The target is prefoldin subunit beta from the TACK group.

Target sequence: MGETIPPALQEEIARIQQIQQTLQAVSLQRQQLELELMGIDRAVSELDRLTDDAIVYKSVGSLLIRSTRQTLLQELRERKELLNMRVATLTRQEERARERLKDSQQRLQEKLRLSNIAP

Starting minibinder: DSDESEVEFIKIIISALQQVYQENPGSPETRKFIRKILKYLMKKFPGNPEVQKMLRKFLKMLQ

Folding the sequences together gives this model.
């Protein structure tokens, strides 16, 4: 037979674990998008150094496809705007998960105190 | 990484247990209760050496 930990305490411990797993997954997603944004910023900076008649290429799968400076800048700016919106959403999800985590920690404290008194 | 997630989860639980301990540091009942919870957690994460290390460290402190 297992340990005699009260079910309410087991439930709160499991909830904290679930919230922590969600927080880690969301944080990793946000970090991936922020790395892509850094790459976009670097590409825009390089394109800004070129003239409009420069020959430029974009990578599509394993292919390099010829494009124009203006076309790539427009595409990168549109993608940057989309990724910024997604990062903002994930940031809000992280904040909400952290709030739920704090709430669950407080409930755990309360349940621990009650279980200590009523063994 | 799920191992890192487990480590962060255990840190949260240990922090809560430390606070309960600090409220009643001389209580044998409190130490026994906390020890019971630590052993329960050790059984839940048998394949995570970092978690085992953290839990054993706290158990030794409770002696």
């Amino acid at each position: 037979m297992g340990e005699t930990i009260p079910p309410a305490l087991q439930e709160e411990i499991a909830r904290i674990q679930q919230i922590q797993q969600t927080l880690q997954a969301v944080s990793l997603q946000r970090q991936q998008l922020e790395l892509e944004l850094m790459g976009i910023d670097r590409a825009v900076s390089e394109l800004d150094r070129l003239t409009d008649d420069a020959i430029v290429y974009k990578s599509v799968g394993s292919l390099l496809i010829r494009s124009t400076r203006q076309t790539l800048l427009q595409e990168l700016r549109e993608r940057k705007e989309l990724l910024n919106m997604r990062v903002a959403t994930l940031t809000r999800q992280e904040e909400r998960a952290r709030e739920r985590l704090k709430d669950s920690q407080q409930r755990l404290q309360e349940k621990l105190r009650l279980s200590n008194i009523a063994p | 990484d799920s191992d890192e997630s487990e480590v962060e989860f255990i840190k949260i639980i240990i922090s809560a247990l430390q606070q309960v301990y600090q409220e009643n540091p001389g209580s044998p009942e409190t130490r026994k209760f906390i020890r019971k919870i630590l052993k329960y957690l050790m059984k839940k994460f048998p394949g995570n050496p970092e978690v085992q290390k953290m839990l054993r460290k706290f158990l030794k402190m409770l002696q």

Every structure here, and every gain, loss or tie, is a computational estimate rather than a measurement.

Problem. Binder leucine 41, in helix 2, only grazes target Ile13. Would changing it to lysine let the candidate outcompete the parent sequence, our best design so far?

Solution. No, it would plausibly lose badly. No reliable bound arrangement emerges, perhaps because a charge disrupts hydrophobic packing that supports the binder's fold.

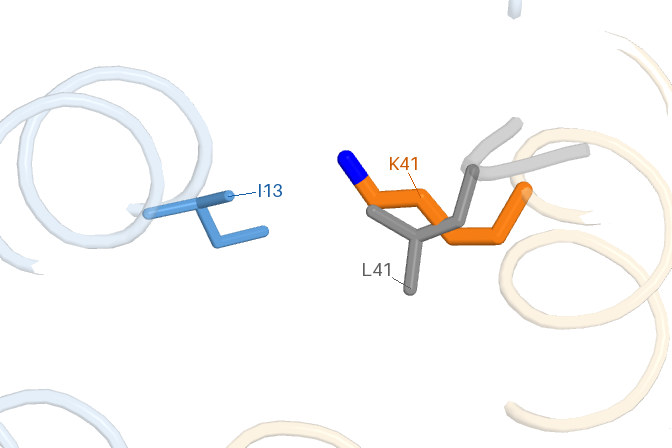
Leucine 41 to lysine near target Ile13, with the old side chain gray, the new one orange and target residues blue. Only one of the repeated predictions is pictured each time, with dashes for its possible hydrogen bonds; only those that persist from model to model count as bonds in the text.

Problem. Aspartate 1, at the binder's tip, makes a backbone hydrogen bond to target Gln24. Weaker or stronger with serine there?

Solution. Neither, by prediction. Serine merely brushes Gln24, so that bond seems dispensable.

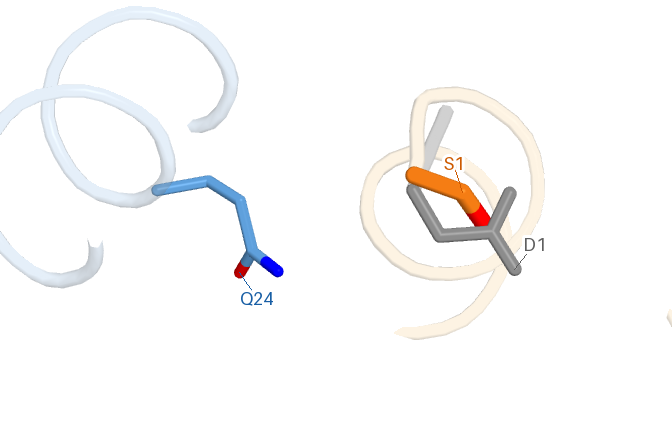
Aspartate 1 to serine, beside target Gln24.

Problem. Asparagine 24, in a binder loop, lightly touches target Asn116. Is changing it to histidine a help, a hindrance or neither?

Solution. Neither, really, in the model. Histidine's contact is equally faint, suggesting a peripheral position.

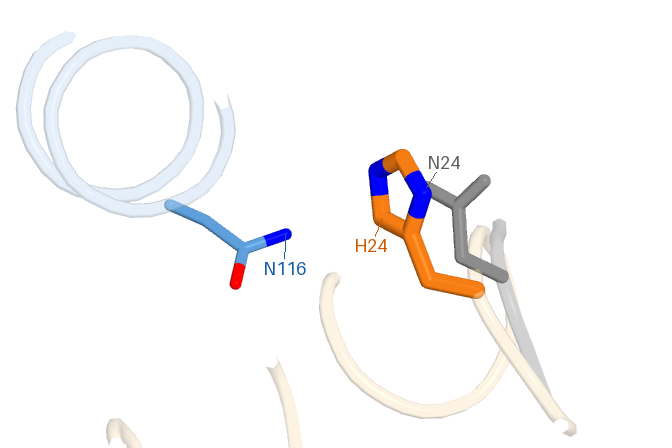
Asparagine 24 to histidine, beside target Asn116.

Problem. In binder helix 1, Gln19 packs against and hydrogen-bonds to target Gln109; in helix 2, Lys36 grazes target Thr4 and Ile5. Is glutamine 19 to glutamate with lysine 36 to alanine worth pursuing?

Solution. Yes, it is predicted to bind better and becomes the parent sequence. Glutamate keeps those contacts and adds a salt bridge to target Arg113, while alanine skims target Gly2 and Ile5. The charge pairing may help, but this candidate cannot separate the changes.

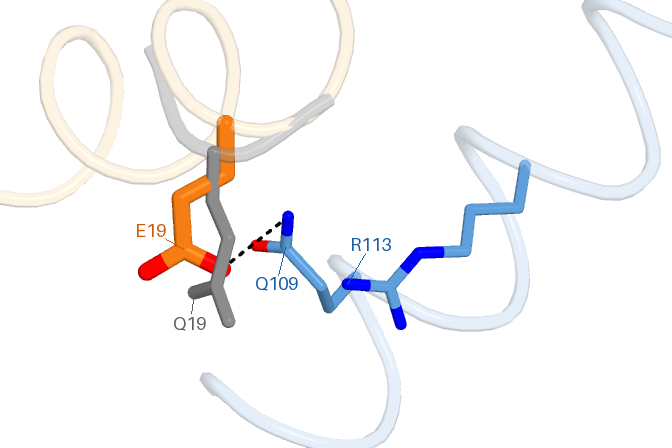
Glutamine 19 to glutamate, with target Gln109 and Arg113.

Problem. Binder Glu23, in helix 1, rests against target Arg113 in a salt bridge. How does glutamate 23 to tyrosine affect affinity?

Solution. Computed affinity decreases. Tyrosine finds no lasting target contact, probably because a neutral ring cannot replace the charge attraction.

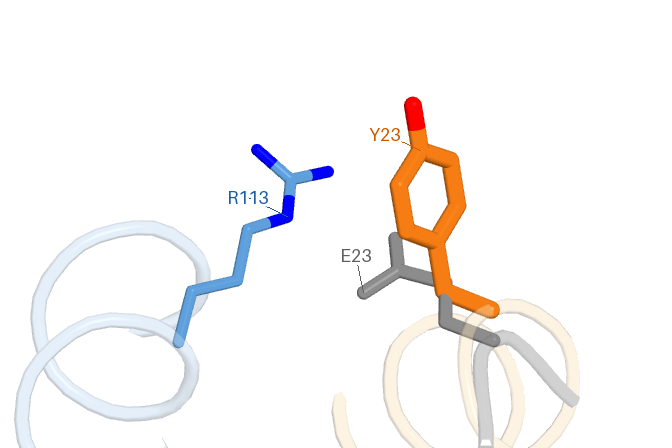
Glutamate 23 to tyrosine, beside target Arg113.

Problem. In binder helix 1, Glu8 lies against target Gln20, and Glu19 engages target Gln109 and Arg113. Would glutamate 8 to lysine with glutamate 19 to glutamine outcompete the parent sequence?

Solution. No, plausibly it would lose. Lysine adds a hydrogen bond to target Gln24, but glutamine loses position 19's hydrogen bond and salt bridge. Those losses may dominate, though neither change is isolated.

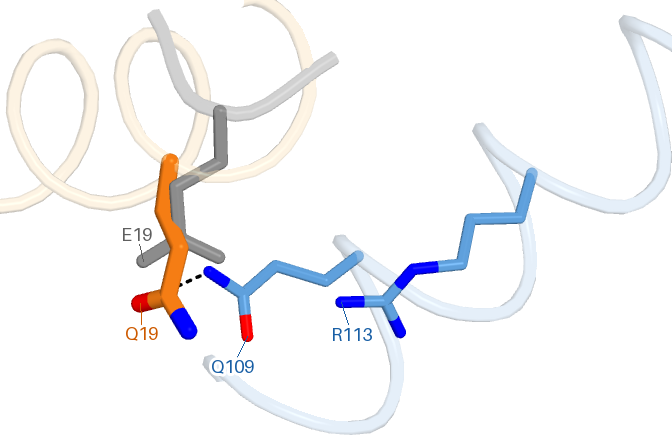
Glutamate 19 to glutamine, with target Gln109 and Arg113.

Problem. Binder Ala36 scarcely reaches target Gly2 and Ile5. Weaker or stronger with alanine 36 back to lysine?

Solution. Weaker, by prediction. Lysine packs against target Ile5, but several helix 1 contacts disappear. Alanine therefore contributes in its own right, perhaps by stabilizing helix 2.

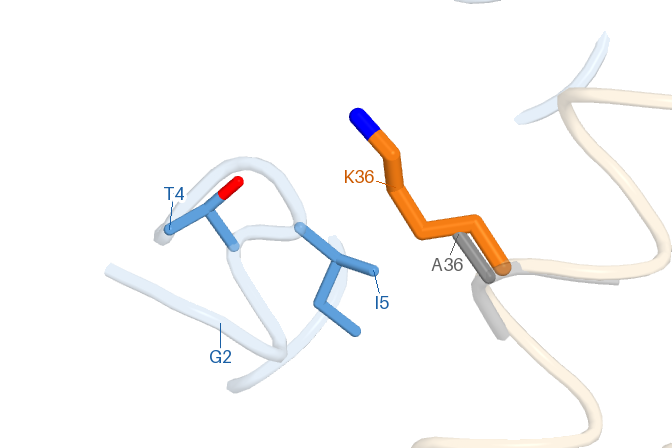
Alanine 36 to lysine, with target Gly2, Thr4 and Ile5.

Problem. Binder Ile12, in helix 1, nestles against target Ile16, Leu101 and Gln105, while binder Ala36 skims target Gly2 and Ile5. Your verdict on isoleucine 12 to glutamate with alanine 36 to phenylalanine?

Solution. A large predicted hindrance, leaving no dependable placement on the target. Burying a charge among hydrophobic residues is a likely cause, although the bulky ring may contribute.

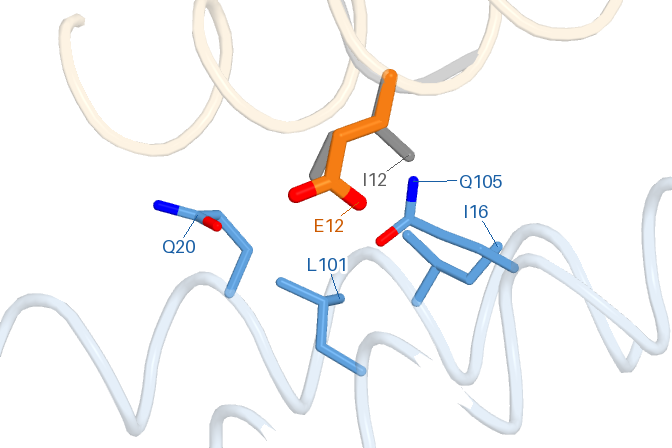
Isoleucine 12 to glutamate, overlaid on the earlier pose, with target Ile16, Leu101 and Gln105.

Problem. Binder Thr30, in helix 2, touches and hydrogen-bonds to target Asn116. Is threonine 30 to isoleucine worth pursuing?

Solution. Not for binding, which is modelled as about unchanged. Isoleucine keeps the packing without the bond; shifted contacts elsewhere may compensate.

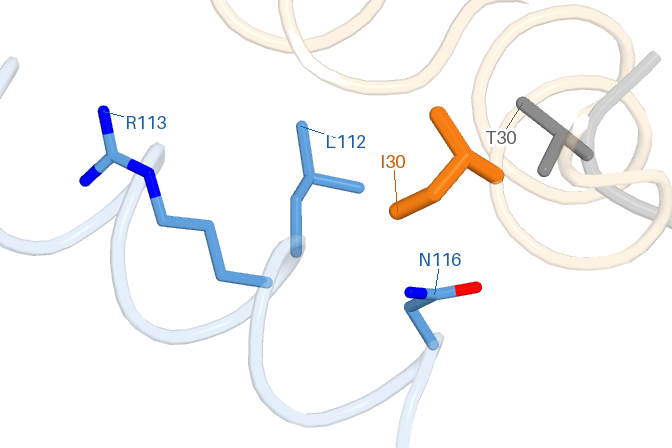
Threonine 30 to isoleucine, with target Leu112, Arg113 and Asn116.

Problem. Binder Phe9, in helix 1, covers target Ile13, Ile16, Gln17 and Gln20. What does phenylalanine 9 to isoleucine do to affinity?

Solution. Nothing discernible is predicted. Isoleucine reaches only the glutamines, but new packing elsewhere, including binder Leu41 against target Ile13, may offset the loss.

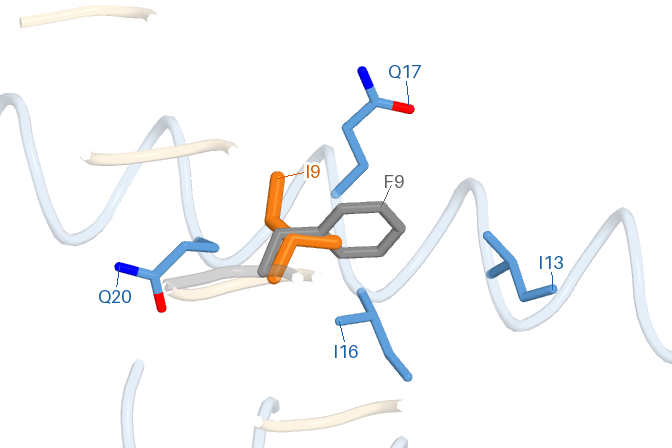
Phenylalanine 9 to isoleucine, with target Ile13, Ile16, Gln17 and Gln20.

Problem. Recall that binder Ile12 meets target Ile16, Leu101 and Gln105. Would isoleucine 12 to threonine outcompete the parent sequence?

Solution. No, it is expected to lose. Threonine keeps those neighbors and adds a backbone hydrogen bond to Gln105, but a smaller, polar side chain probably suits this greasy patch less well.

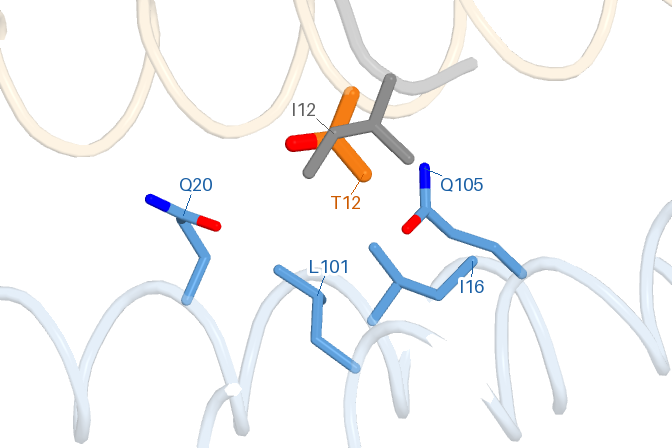
Isoleucine 12 to threonine, with target Ile16, Leu101 and Gln105.

Problem. Binder Glu19 bonds with target Gln109 and Arg113. Weaker or stronger with glutamate 19 to lysine?

Solution. Weaker, in the model. Lysine hardly meets either partner, consistent with its positive charge being repelled by the arginine.

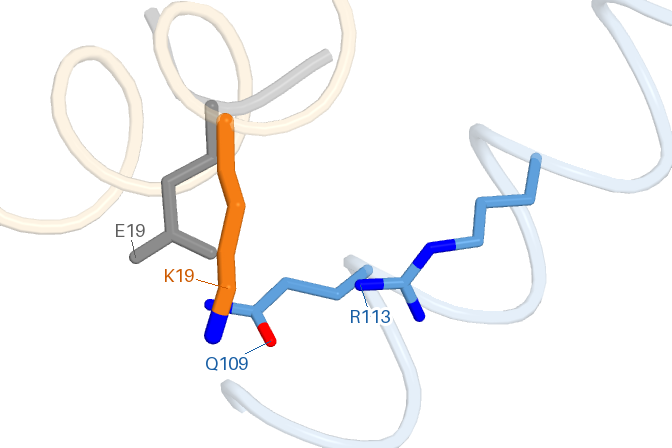
Glutamate 19 to lysine, with target Gln109 and Arg113.

Problem. Binder Leu41 makes only glancing contact with target Ile13. Is leucine 41 to tryptophan a help, a hindrance or neither?

Solution. A severe hindrance, by prediction, with no convincing complex. Leucine's faint target contact cannot explain this; the large ring may crowd the binder's own core.

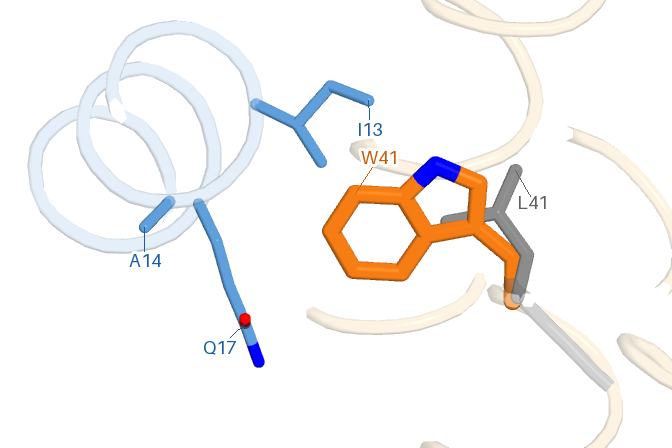
Leucine 41 to tryptophan, overlaid on the earlier pose, with target Ile13, Ala14 and Gln17.

Problem. In binder helix 1, Phe9 spans target Ile13, Ile16, Gln17 and Gln20, and Leu17 meets target Leu112. Is phenylalanine 9 to tryptophan with leucine 17 to valine worth pursuing?

Solution. No, it is predicted to bind worse. Tryptophan loses target Ile16, and the shorter valine scarcely reaches Leu112. Either could loosen the hydrophobic fit.

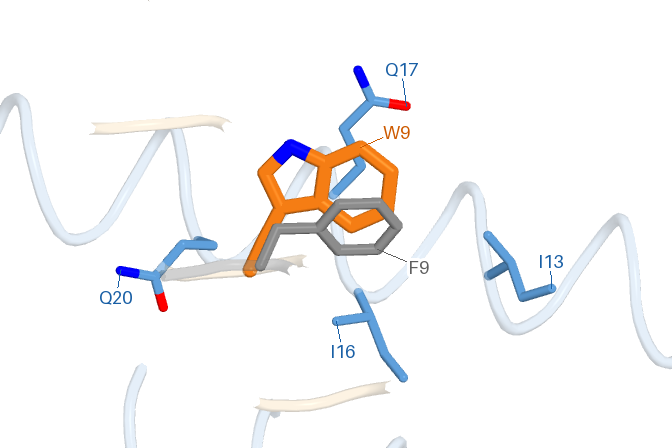
Phenylalanine 9 to tryptophan, with target Ile13, Ile16, Gln17 and Gln20.

Problem. Binder Ile37, in helix 2, sits against target Ile5 and Leu9. How does isoleucine 37 to tyrosine affect affinity?

Solution. Computed affinity falls sharply, and the binder's placement becomes uncertain. This hydrophobic spot probably cannot accommodate a long ring with a polar tip.

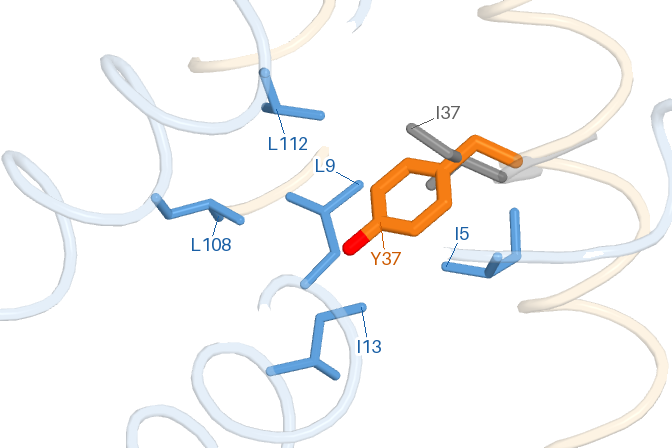
Isoleucine 37 to tyrosine, overlaid on the earlier pose, with target Ile5, Leu9 and Leu112.

Problem. Binder Glu29, in helix 2, brushes target Asn116. Would glutamate 29 to lysine outcompete the parent sequence?

Solution. Yes, plausibly it would, and it becomes the parent sequence. Lysine hydrogen-bonds to the backbone of target Asn116 and Ala118. Unlike glutamate, it can donate to carbonyls beyond the target helix's end, which may outweigh the contacts lost along binder helix 1.

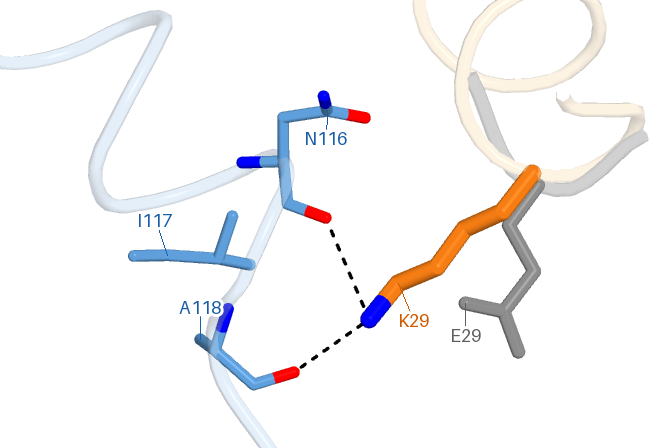
Glutamate 29 to lysine, with target Asn116, Ile117 and Ala118.

Problem. Binder Leu17 leans on target Leu112, and binder Leu41 grazes target Ile13. Weaker or stronger with leucine 17 to glutamine and leucine 41 to alanine?

Solution. Far weaker, by prediction, with no trustworthy bound structure. Both changes remove hydrophobic bulk, possibly undermining fold and interface, but their shares are unknown.

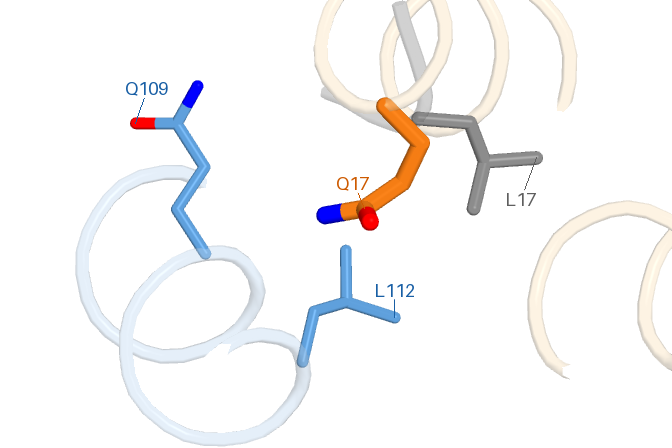
Leucine 17 to glutamine, overlaid on the earlier pose, with target Gln109 and Leu112.

Problem. Binder Phe33, in helix 2, contacts target Leu9, Leu112, Ser115 and Asn116. Your verdict on phenylalanine 33 to leucine?

Solution. A predicted help, and the change is kept. Leucine retains only target Leu9 and Leu112. Binder Val20 gains packing against target Gln109 and Arg113, although binder Glu19 loses its salt bridge. The smaller side chain may let the helices settle more comfortably.

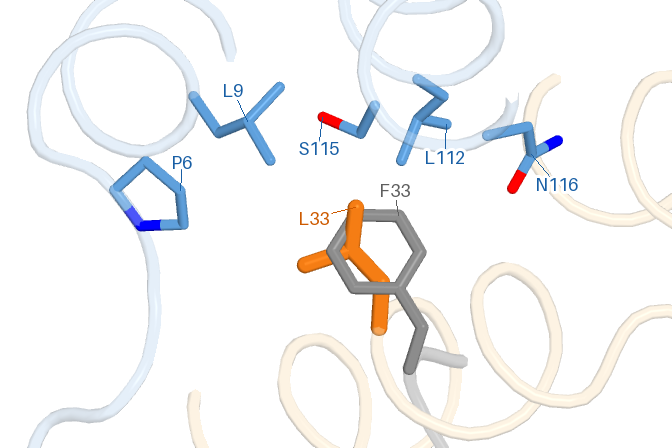
Phenylalanine 33 to leucine, with target Leu9, Leu112, Ser115 and Asn116.

The best design combines glutamine 19 to glutamate, glutamate 29 to lysine, phenylalanine 33 to leucine and lysine 36 to alanine. It is predicted to bind far better than the start, with a confidently modelled interface.

Final sequence: DSDESEVEFIKIIISALQEVYQENPGSPKTRKLIRAILKYLMKKFPGNPEVQKMLRKFLKMLQ

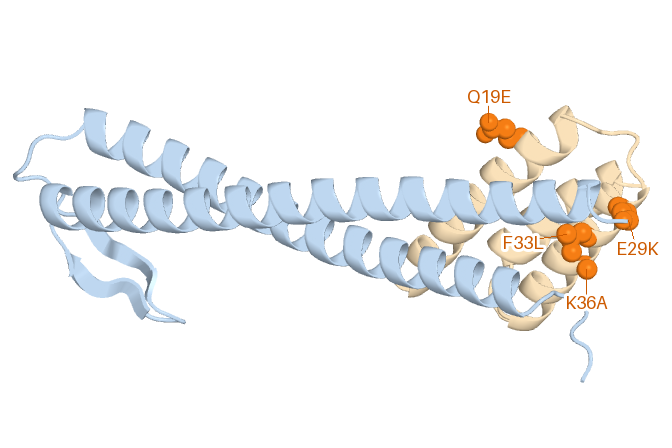
The final complex, with the target pale blue, the binder pale orange and side chains differing from the start as orange spheres.

What, then, does this target want? The predictions favor a hydrophobic face of well-fitted side chains. Binder Phe9, Ile12 and Ile13 cover the patch around target Ile13, Ile16 and Leu101, with isoleucine also tolerated at binder position 9. Binder Val20, Leu33, Ile37 and Tyr40 cover the region around target Ile5, Leu9 and Leu112.

Around that face, they favor glutamates at binder positions 19 and 23, facing target Gln109 and Arg113, lysine at 29 to reach the backbone of the target's tail, and a small alanine at 36. They argue for keeping binder Leu17 and especially Leu41, and for avoiding polar residues at 12, a positive charge at 19, loss of the charge at 23 and large aromatic rings at 37 or 41.